The target was a lactoylglutathione lyase-like lyase from Pseudomonas, or possibly one domain of it: MIGYVMIGSNDIKKSRRFYDPLMKFLGAAPKATASDERVAYVPAGGSPVLALTRPYNGEPASAGNGTMIALPVASRSLVEEAYALVLSLGAVDDGAPGVRSDGVNSFYSCYFRDTVGNKLCICHFG

The starting design was an 87-residue helical minibinder: GGGGSEEEDEELLKEIEKLRKLIVKLFKKHAAAAKSEKQKQNFYKRFLRRAKKYQKLVKDPDASLKDYIKELKKIVKFIKRAIKKAQ

Here is the predicted structure of the unmutated complex.
């Protein structure tokens, strides 16, 4: 079980322009710290699931090669809607909605990179 | 300083949000109208070509919010035409 994922940002305000609409679509609202150095996205009645921060060590944030964050949705239609949303927010395409397989299971997903280059997936297991 | 510019920017950002919501709505409408997976995938390819232009504007430090709106409006027009063709 994963508690939450932290994503580094070089410009929290710019990152929020991307993540606030996406996380709202997924059902989570932003909660920013007083310093604007961190924002957490919290579903109604839940705990934070994703957060943005300036890196603690003061170095520029960068994407982790080989890391991907998969965010589930309840239907194939929501995968398609999320794809349109993220591309209209300036995401870099890394795979249009479609069926994928790992040899045993299949799922419906799209892939993209955020404005820092982090790879994400919106997926439906069904 | 620059308060007048801030009010204009706020109006332009609201227009961008409106266009984004419309793009998502039209994307759903195309998906409902599409007659095959092949037609969907062809639409995604054509949509992506236009989204890449928008991505370049978002990365360009000299691009204005009005440039964003112009490009998003082209995307809206493209999707509307694609829906009519699919119906």
């Amino acid at each position: 079980m994963i508690g939450y994922v932290m994503i580094g940002s070089n410009d929290i305000k710019k990152s929020r322009r991307f993540y606030d609409p996406l996380m709202k679509f997924l059902g989570a609202a932003p909660k920013a710290t007083a310093s604007d150095e961190r924002v957490a996205y919290v579903p109604a009645g839940g705990s934070p699931v994703l957060a943005l921060t300036r890196p603690y060590n003061g170095e520029p944030a960068s994407a982790g090669n080989g890391t991907m964050i998969a965010l589930p949705v309840a239907s194939r239609s929501l995968v398609e809607e999320a794809y349109a949303l993220v591309l209209s927010l300036g995401a870099v395409d890394d795979g249009a909605p479609g069926v994928r397989s790992d040899g045993v299971n299949s799922f419906y997903s799209c892939y993209f990179r955020d404005t820092v280059g982090n790879k994400l997936c919106i997926c439906h297991f069904g | 300083g620059g308060g007048g510019s801030e009010e204009e920017d706020e109006e332009l950002l609201k227009e961008i949000e409106k266009l984004r919501k419309l793009i998502v709505k039209l994307f759903k409408k195309h998906a409902a109208a599409a007659k095959s997976e092949k037609q969907k995938q062809n639409f995604y390819k054509r949509f992506l070509r236009r989204a890449k232009k928008y991505q370049k504007l978002v990365k360009d430090p000299d691009a204005s919010l009005k440039d964003y709106i112009k490009e998003l409006k082209k995307i809206v027009k493209f999707i509307k035409r694609a829906i009519k063709k699919a119906q």

The site centred on the target helix running from E80 to L89 and the stretch that follows, from G90 to P97, with K14 and R17 on another helix nearby. The binder's first helix laid R20, I23, V24, F27 and K28 along the E80 to L89 helix. Its second helix reached from target E80 across L87 to the stretch beyond. All structures and binding effects here were computed, and none was measured. Each mutant was made from the best design so far, the working design, and compared with it.

The first edit, F27V, was predicted to weaken binding greatly. The binder's phenylalanine had spanned target E80, Y83 and A84, whereas valine reached only A84. A short, branched side chain probably left too much of that patch uncovered.

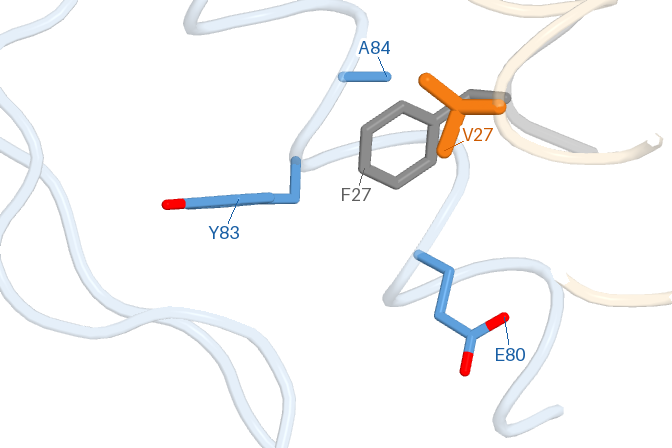
F27V beside target E80, Y83 and A84, with the old side chain in gray, the new one in orange and target residues in blue. Dashes in these pictures mark polar contacts in a single prediction; the description keeps to bonds found in a majority of the models.

R20F was also predicted to weaken binding sharply. Arginine had rested against target L85, S88 and L89. An aromatic ring might seem suited to those leucines, but the mutant could not be placed reliably on the target, so no contacts could explain the loss.

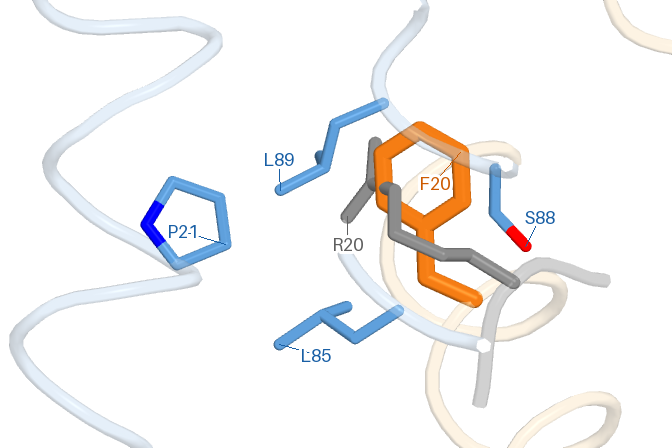
R20F with target P21, L85, S88 and L89.

Together, R20H, Q41M and Q55F were predicted to weaken binding considerably. Histidine hydrogen-bonded to the backbone of target S88 but left L85. Methionine could not keep glutamine's hydrogen bond to the target's P97 backbone, and F55 exchanged target V92 for L87. Binder F27 also slipped off target E80 and Y83, and the blame could not be assigned to one edit.

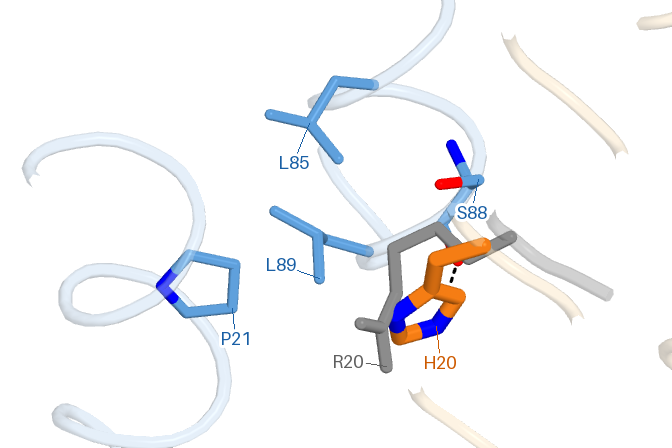
R20H with target P21, L85, S88 and L89.

For I23T, the prediction was much weaker binding. Isoleucine had leaned on target S88, while threonine made no lasting contact. The smaller, more polar residue presumably filled the space beside the target helix less well.

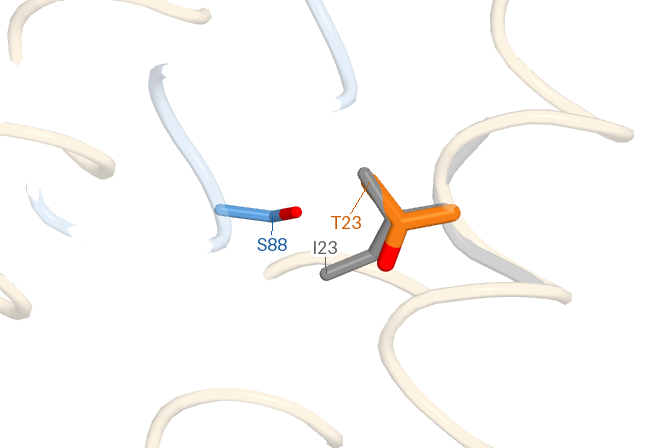
I23T beside target S88.

Pairing I23F with Y54L was predicted to weaken binding markedly. F23 reached target A84 as well as S88, but L54 kept only S88, giving up the tyrosine's contact with G90. Either the added bulk at 23 or the missing ring at 54 could have been responsible.

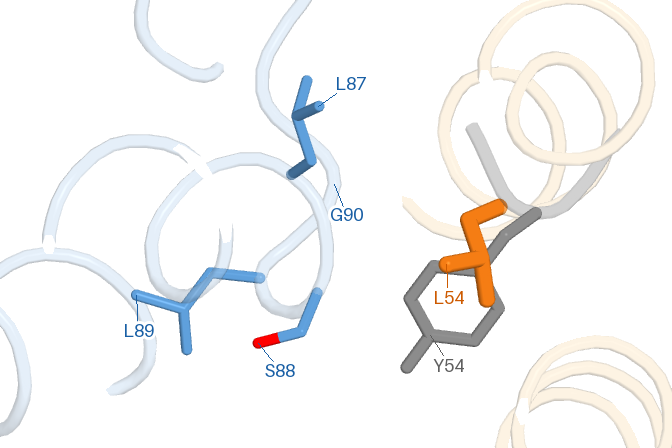
Y54L with target L87, S88, L89 and G90.

K40H with Y44L was predicted to weaken binding. Histidine, shorter and mostly uncharged, lost the lysine's salt bridge to target E80. Leucine withdrew from target A96 and P97 and only grazed Y83, and binder Q41 lost its hydrogen bond. This end of the interface appeared to loosen as a whole.

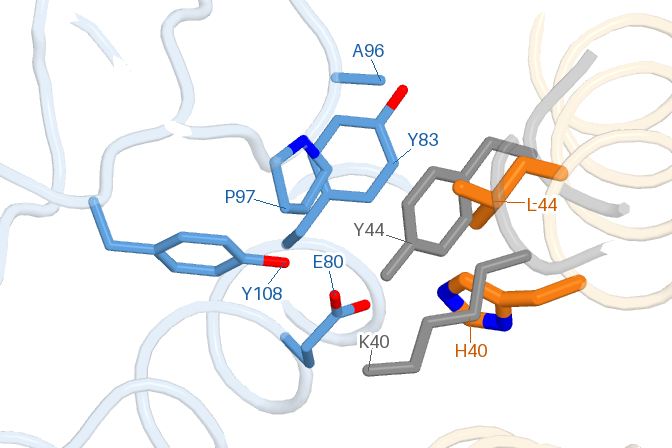
Y44L and K40H with target E80, Y83, A96, P97 and Y108.

A large predicted weakening followed from R20G with Q55R. Glycine removed the side chain that had covered target L85, S88 and L89, and it also tends to destabilize helices. Arginine put a charge where glutamine had met target G90 and V92. No dependable binding pose emerged, so both explanations remained conjecture.

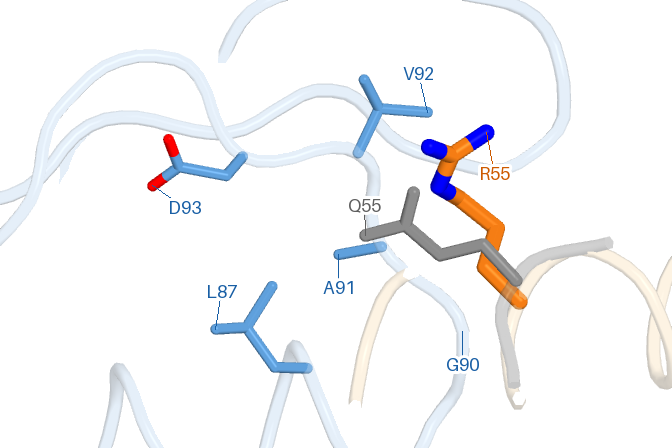
Q55R near target L87, G90, A91, V92 and D93.

R20Q was predicted to strengthen binding. Glutamine gave up arginine's contacts with target L85 and L89, but stayed against S88 and hydrogen-bonded to its backbone. Carbonyls at the end of a helix often lack partners, and a neutral amide may have suited this one. Histidine had made a similar bond in a mutant that fared badly, so the bond alone was no guarantee. R20Q entered the working design.

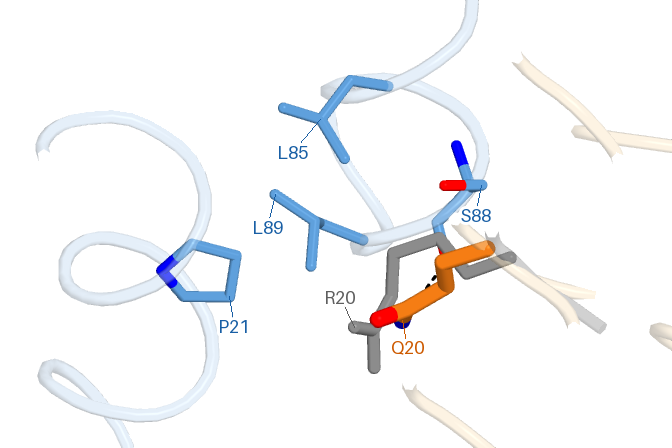
R20Q with target P21, L85, S88 and L89.

S64T was predicted to leave binding essentially unchanged. Neither serine nor threonine at this binder loop position made steady contact with the target, and the edit was not kept.

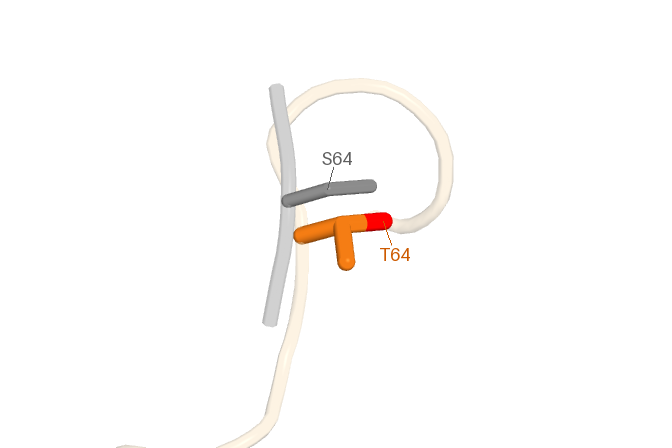
S64T, with no target residue close enough to be drawn.

F27Y was predicted to weaken binding. Tyrosine kept target E80 and A84 but lost Y83, while the binder's K40 salt bridge and Q41 hydrogen bond both disappeared. The added hydroxyl may have disturbed the way the neighbouring second helix sat in this design.

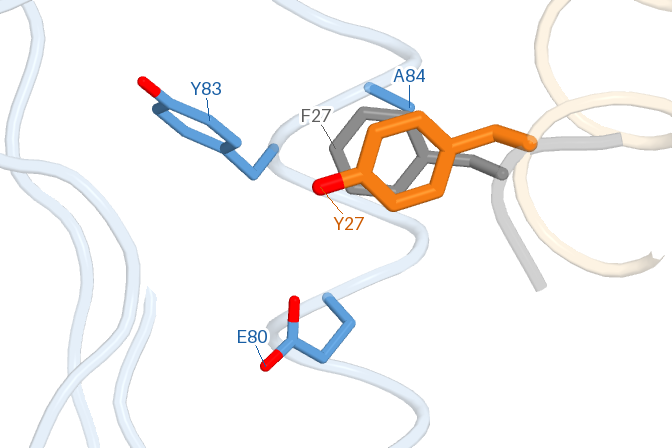
F27Y with target E80, Y83 and A84.

Combining Y44L with K59A was predicted to strengthen binding. Leucine again surrendered the tyrosine's hold on target A96 and P97. Binder F27 and K40 let go of target E80, and Q41 lost its bond. At the helix's other end, position 59 went from brushing target V92 to brushing K14, and the backbone of binder V58 gained a hydrogen bond to K14. Removing a positive charge near that lysine may have helped, though K59A was never tested alone. Both edits were carried forward.

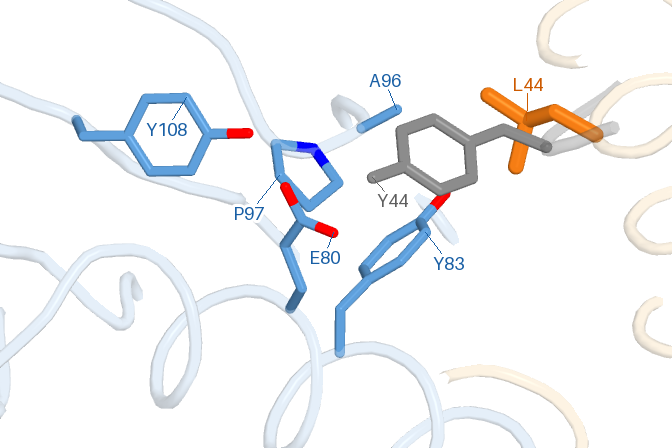
Y44L with target E80, Y83, A96, P97 and Y108.

With L48F, binding was predicted to weaken severely. The ring met target D93 just as leucine had, while binder F47 gained target A84 and binder V24 lost it. Extra bulk may have shifted the helices, but these small changes did not account for so large an effect.

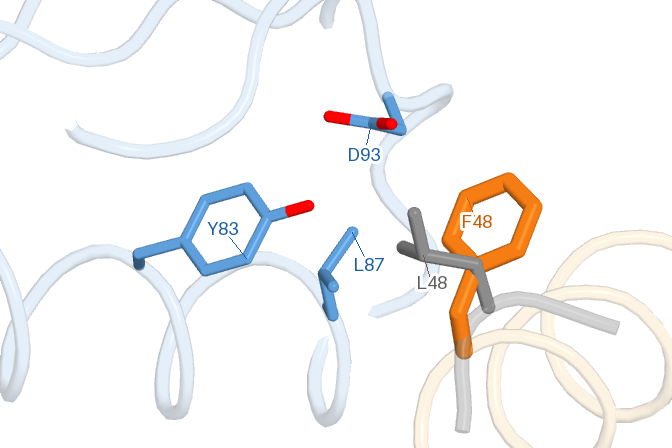
L48F with target Y83, L87 and D93.

Q39D, L48A and V58N together were predicted to weaken binding greatly. Position 39 stayed clear of the target, and alanine only skimmed target Y83, L87 and D93. N58 hydrogen-bonded to the target's G90 backbone, replacing the bond to K14. The binder's K40 salt bridge returned, but evidently did not make up for the other changes.

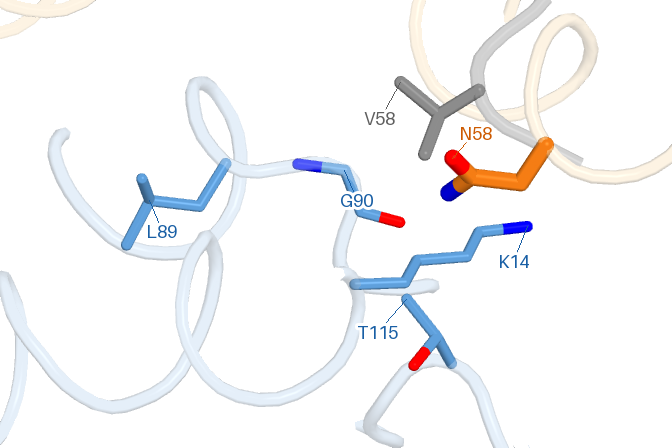
V58N with target K14, L89, G90 and T115.

The mutant carrying F27L, K28E and L48A was predicted to bind far more weakly. L27 touched target E80 and A84, while A48 again fell short of firm contact with D93. K28E replaced a salt bridge to target E81 with two negative charges side by side. That repulsion was a likely cost, although it was not isolated.

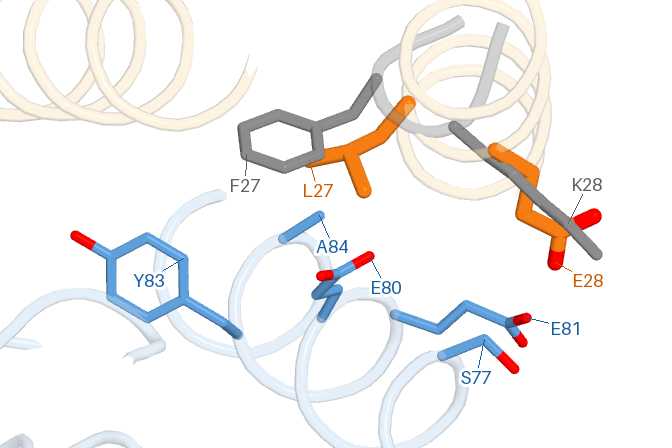
F27L and K28E with target S77, E80, E81, Y83 and A84.

Q20R, F47L and Y54D were predicted to weaken binding drastically. They removed the glutamine that bonded to target S88, the ring against L87 and the ring across S88, L89 and G90. Aspartate seemed a poor match for that uncharged surface, but the complex was too uncertain for new contacts to be read.

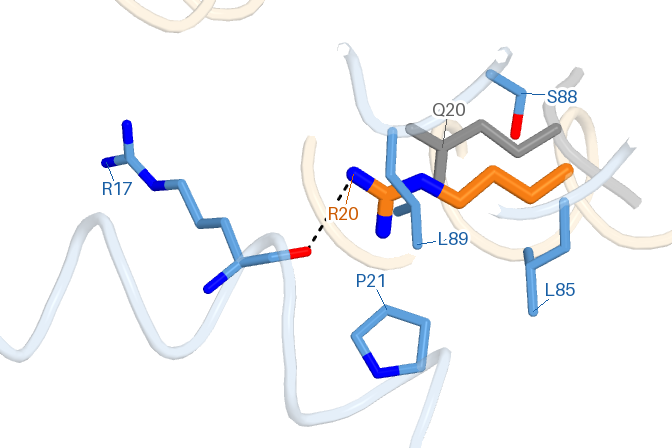
Q20R with target R17, P21, L85, S88 and L89.

D9E, F27Y and Y68E were jointly predicted to strengthen binding. Position 9 remained off the target, and Y27 touched target A84, as phenylalanine had in the working design. On the binder's third helix, E68 formed a salt bridge with target R17 where tyrosine had made no steady contact, and binder Q20 gained target L89. The charge pair was the most plausible source of the gain, though unproven. The contacts that F27Y had cost earlier were already gone, perhaps explaining why it was now tolerated. All three edits joined the working design.

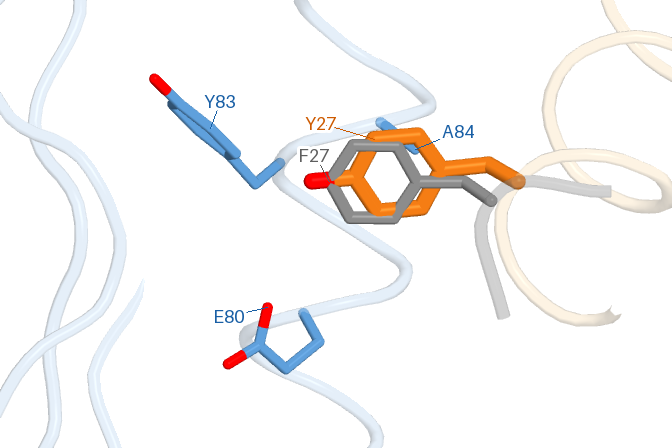
F27Y with target E80, Y83 and A84.

The set L13M, L48N and L65F was predicted to weaken binding. M13 stayed against target R17, and F65 only grazed it, much like the leucines before them. N48 traded contact with target D93 for a hydrogen bond to Y83, and binder Q20 lost target L89. The new polar bond may have been a poor exchange for leucine's fit.

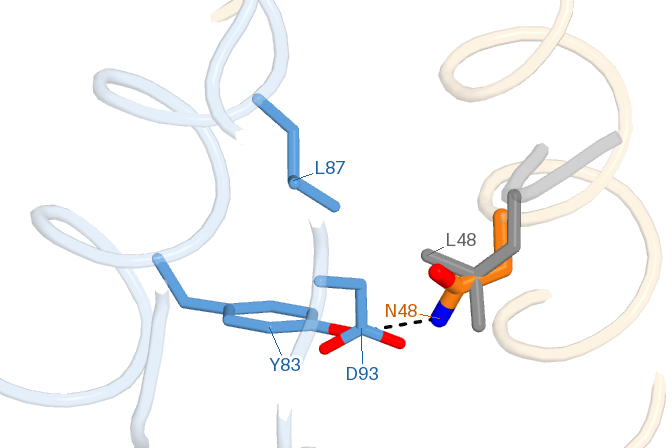
L48N with target Y83, L87 and D93.

L13I with Y54F was predicted to make no appreciable difference to binding. Isoleucine drew back from target R17, while phenylalanine covered target S88, L89 and G90 just as tyrosine had. This suggested that the ring mattered more than its hydroxyl. Neither edit was kept.

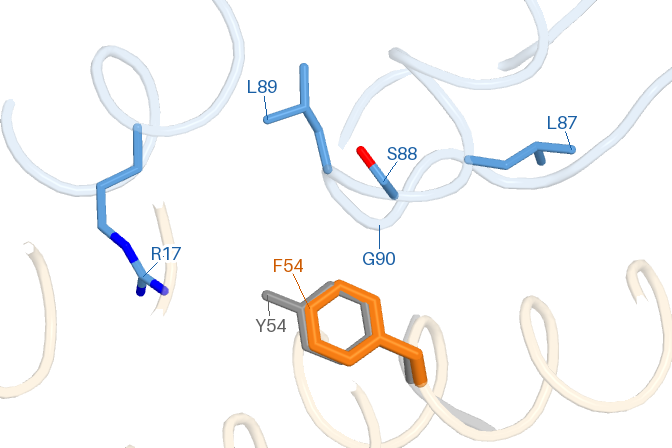
Y54F with target R17, L87, S88, L89 and G90.

The best design overall carried D9E, R20Q, F27Y, Y44L, K59A and Y68E. It was predicted to bind far more strongly than the start, through a confidently modelled interface. Its sequence was: GGGGSEEEEEELLKEIEKLQKLIVKLYKKHAAAAKSEKQKQNFLKRFLRRAKKYQKLVADPDASLKDEIKELKKIVKFIKRAIKKAQ

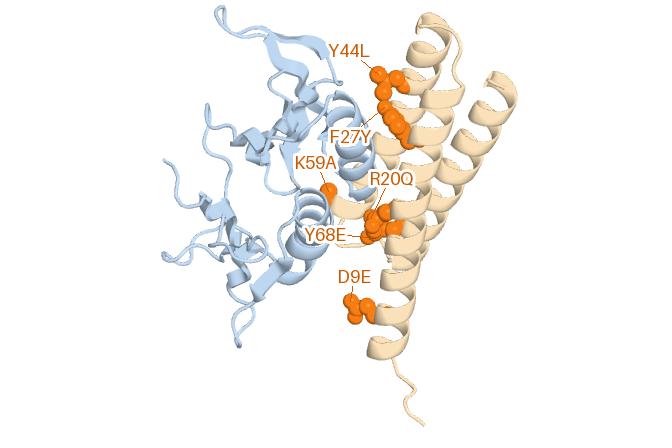
The final complex, with the target in pale blue, the binder in pale orange and side chains that differ from the start as orange spheres.

For this target, the predictions favored close coverage of the E80 to L89 helix and the residues just beyond it. On the binder's first helix, that meant glutamine at 20 for the target's S88 backbone, isoleucine at 23, valine at 24 and an aromatic ring at 27 over target A84. On the second, the best design kept F47 against target L87, L48 against D93, a ring at 54 across S88 to G90, and Q55 by V92. Complementary charges flanked this core, with binder K28 facing target E81 and binder E68 facing R17, while the V58 backbone bonded to target K14. The original links from binder 40, 41 and 44 appeared dispensable when other contacts replaced them.

The clearest things to avoid, judged from single edits, were phenylalanine at 20 or 48, threonine at 23 and valine at 27. Combined edits also argued, less directly, against an acid facing target E81, a small or polar residue at 48, and losing the ring at 54.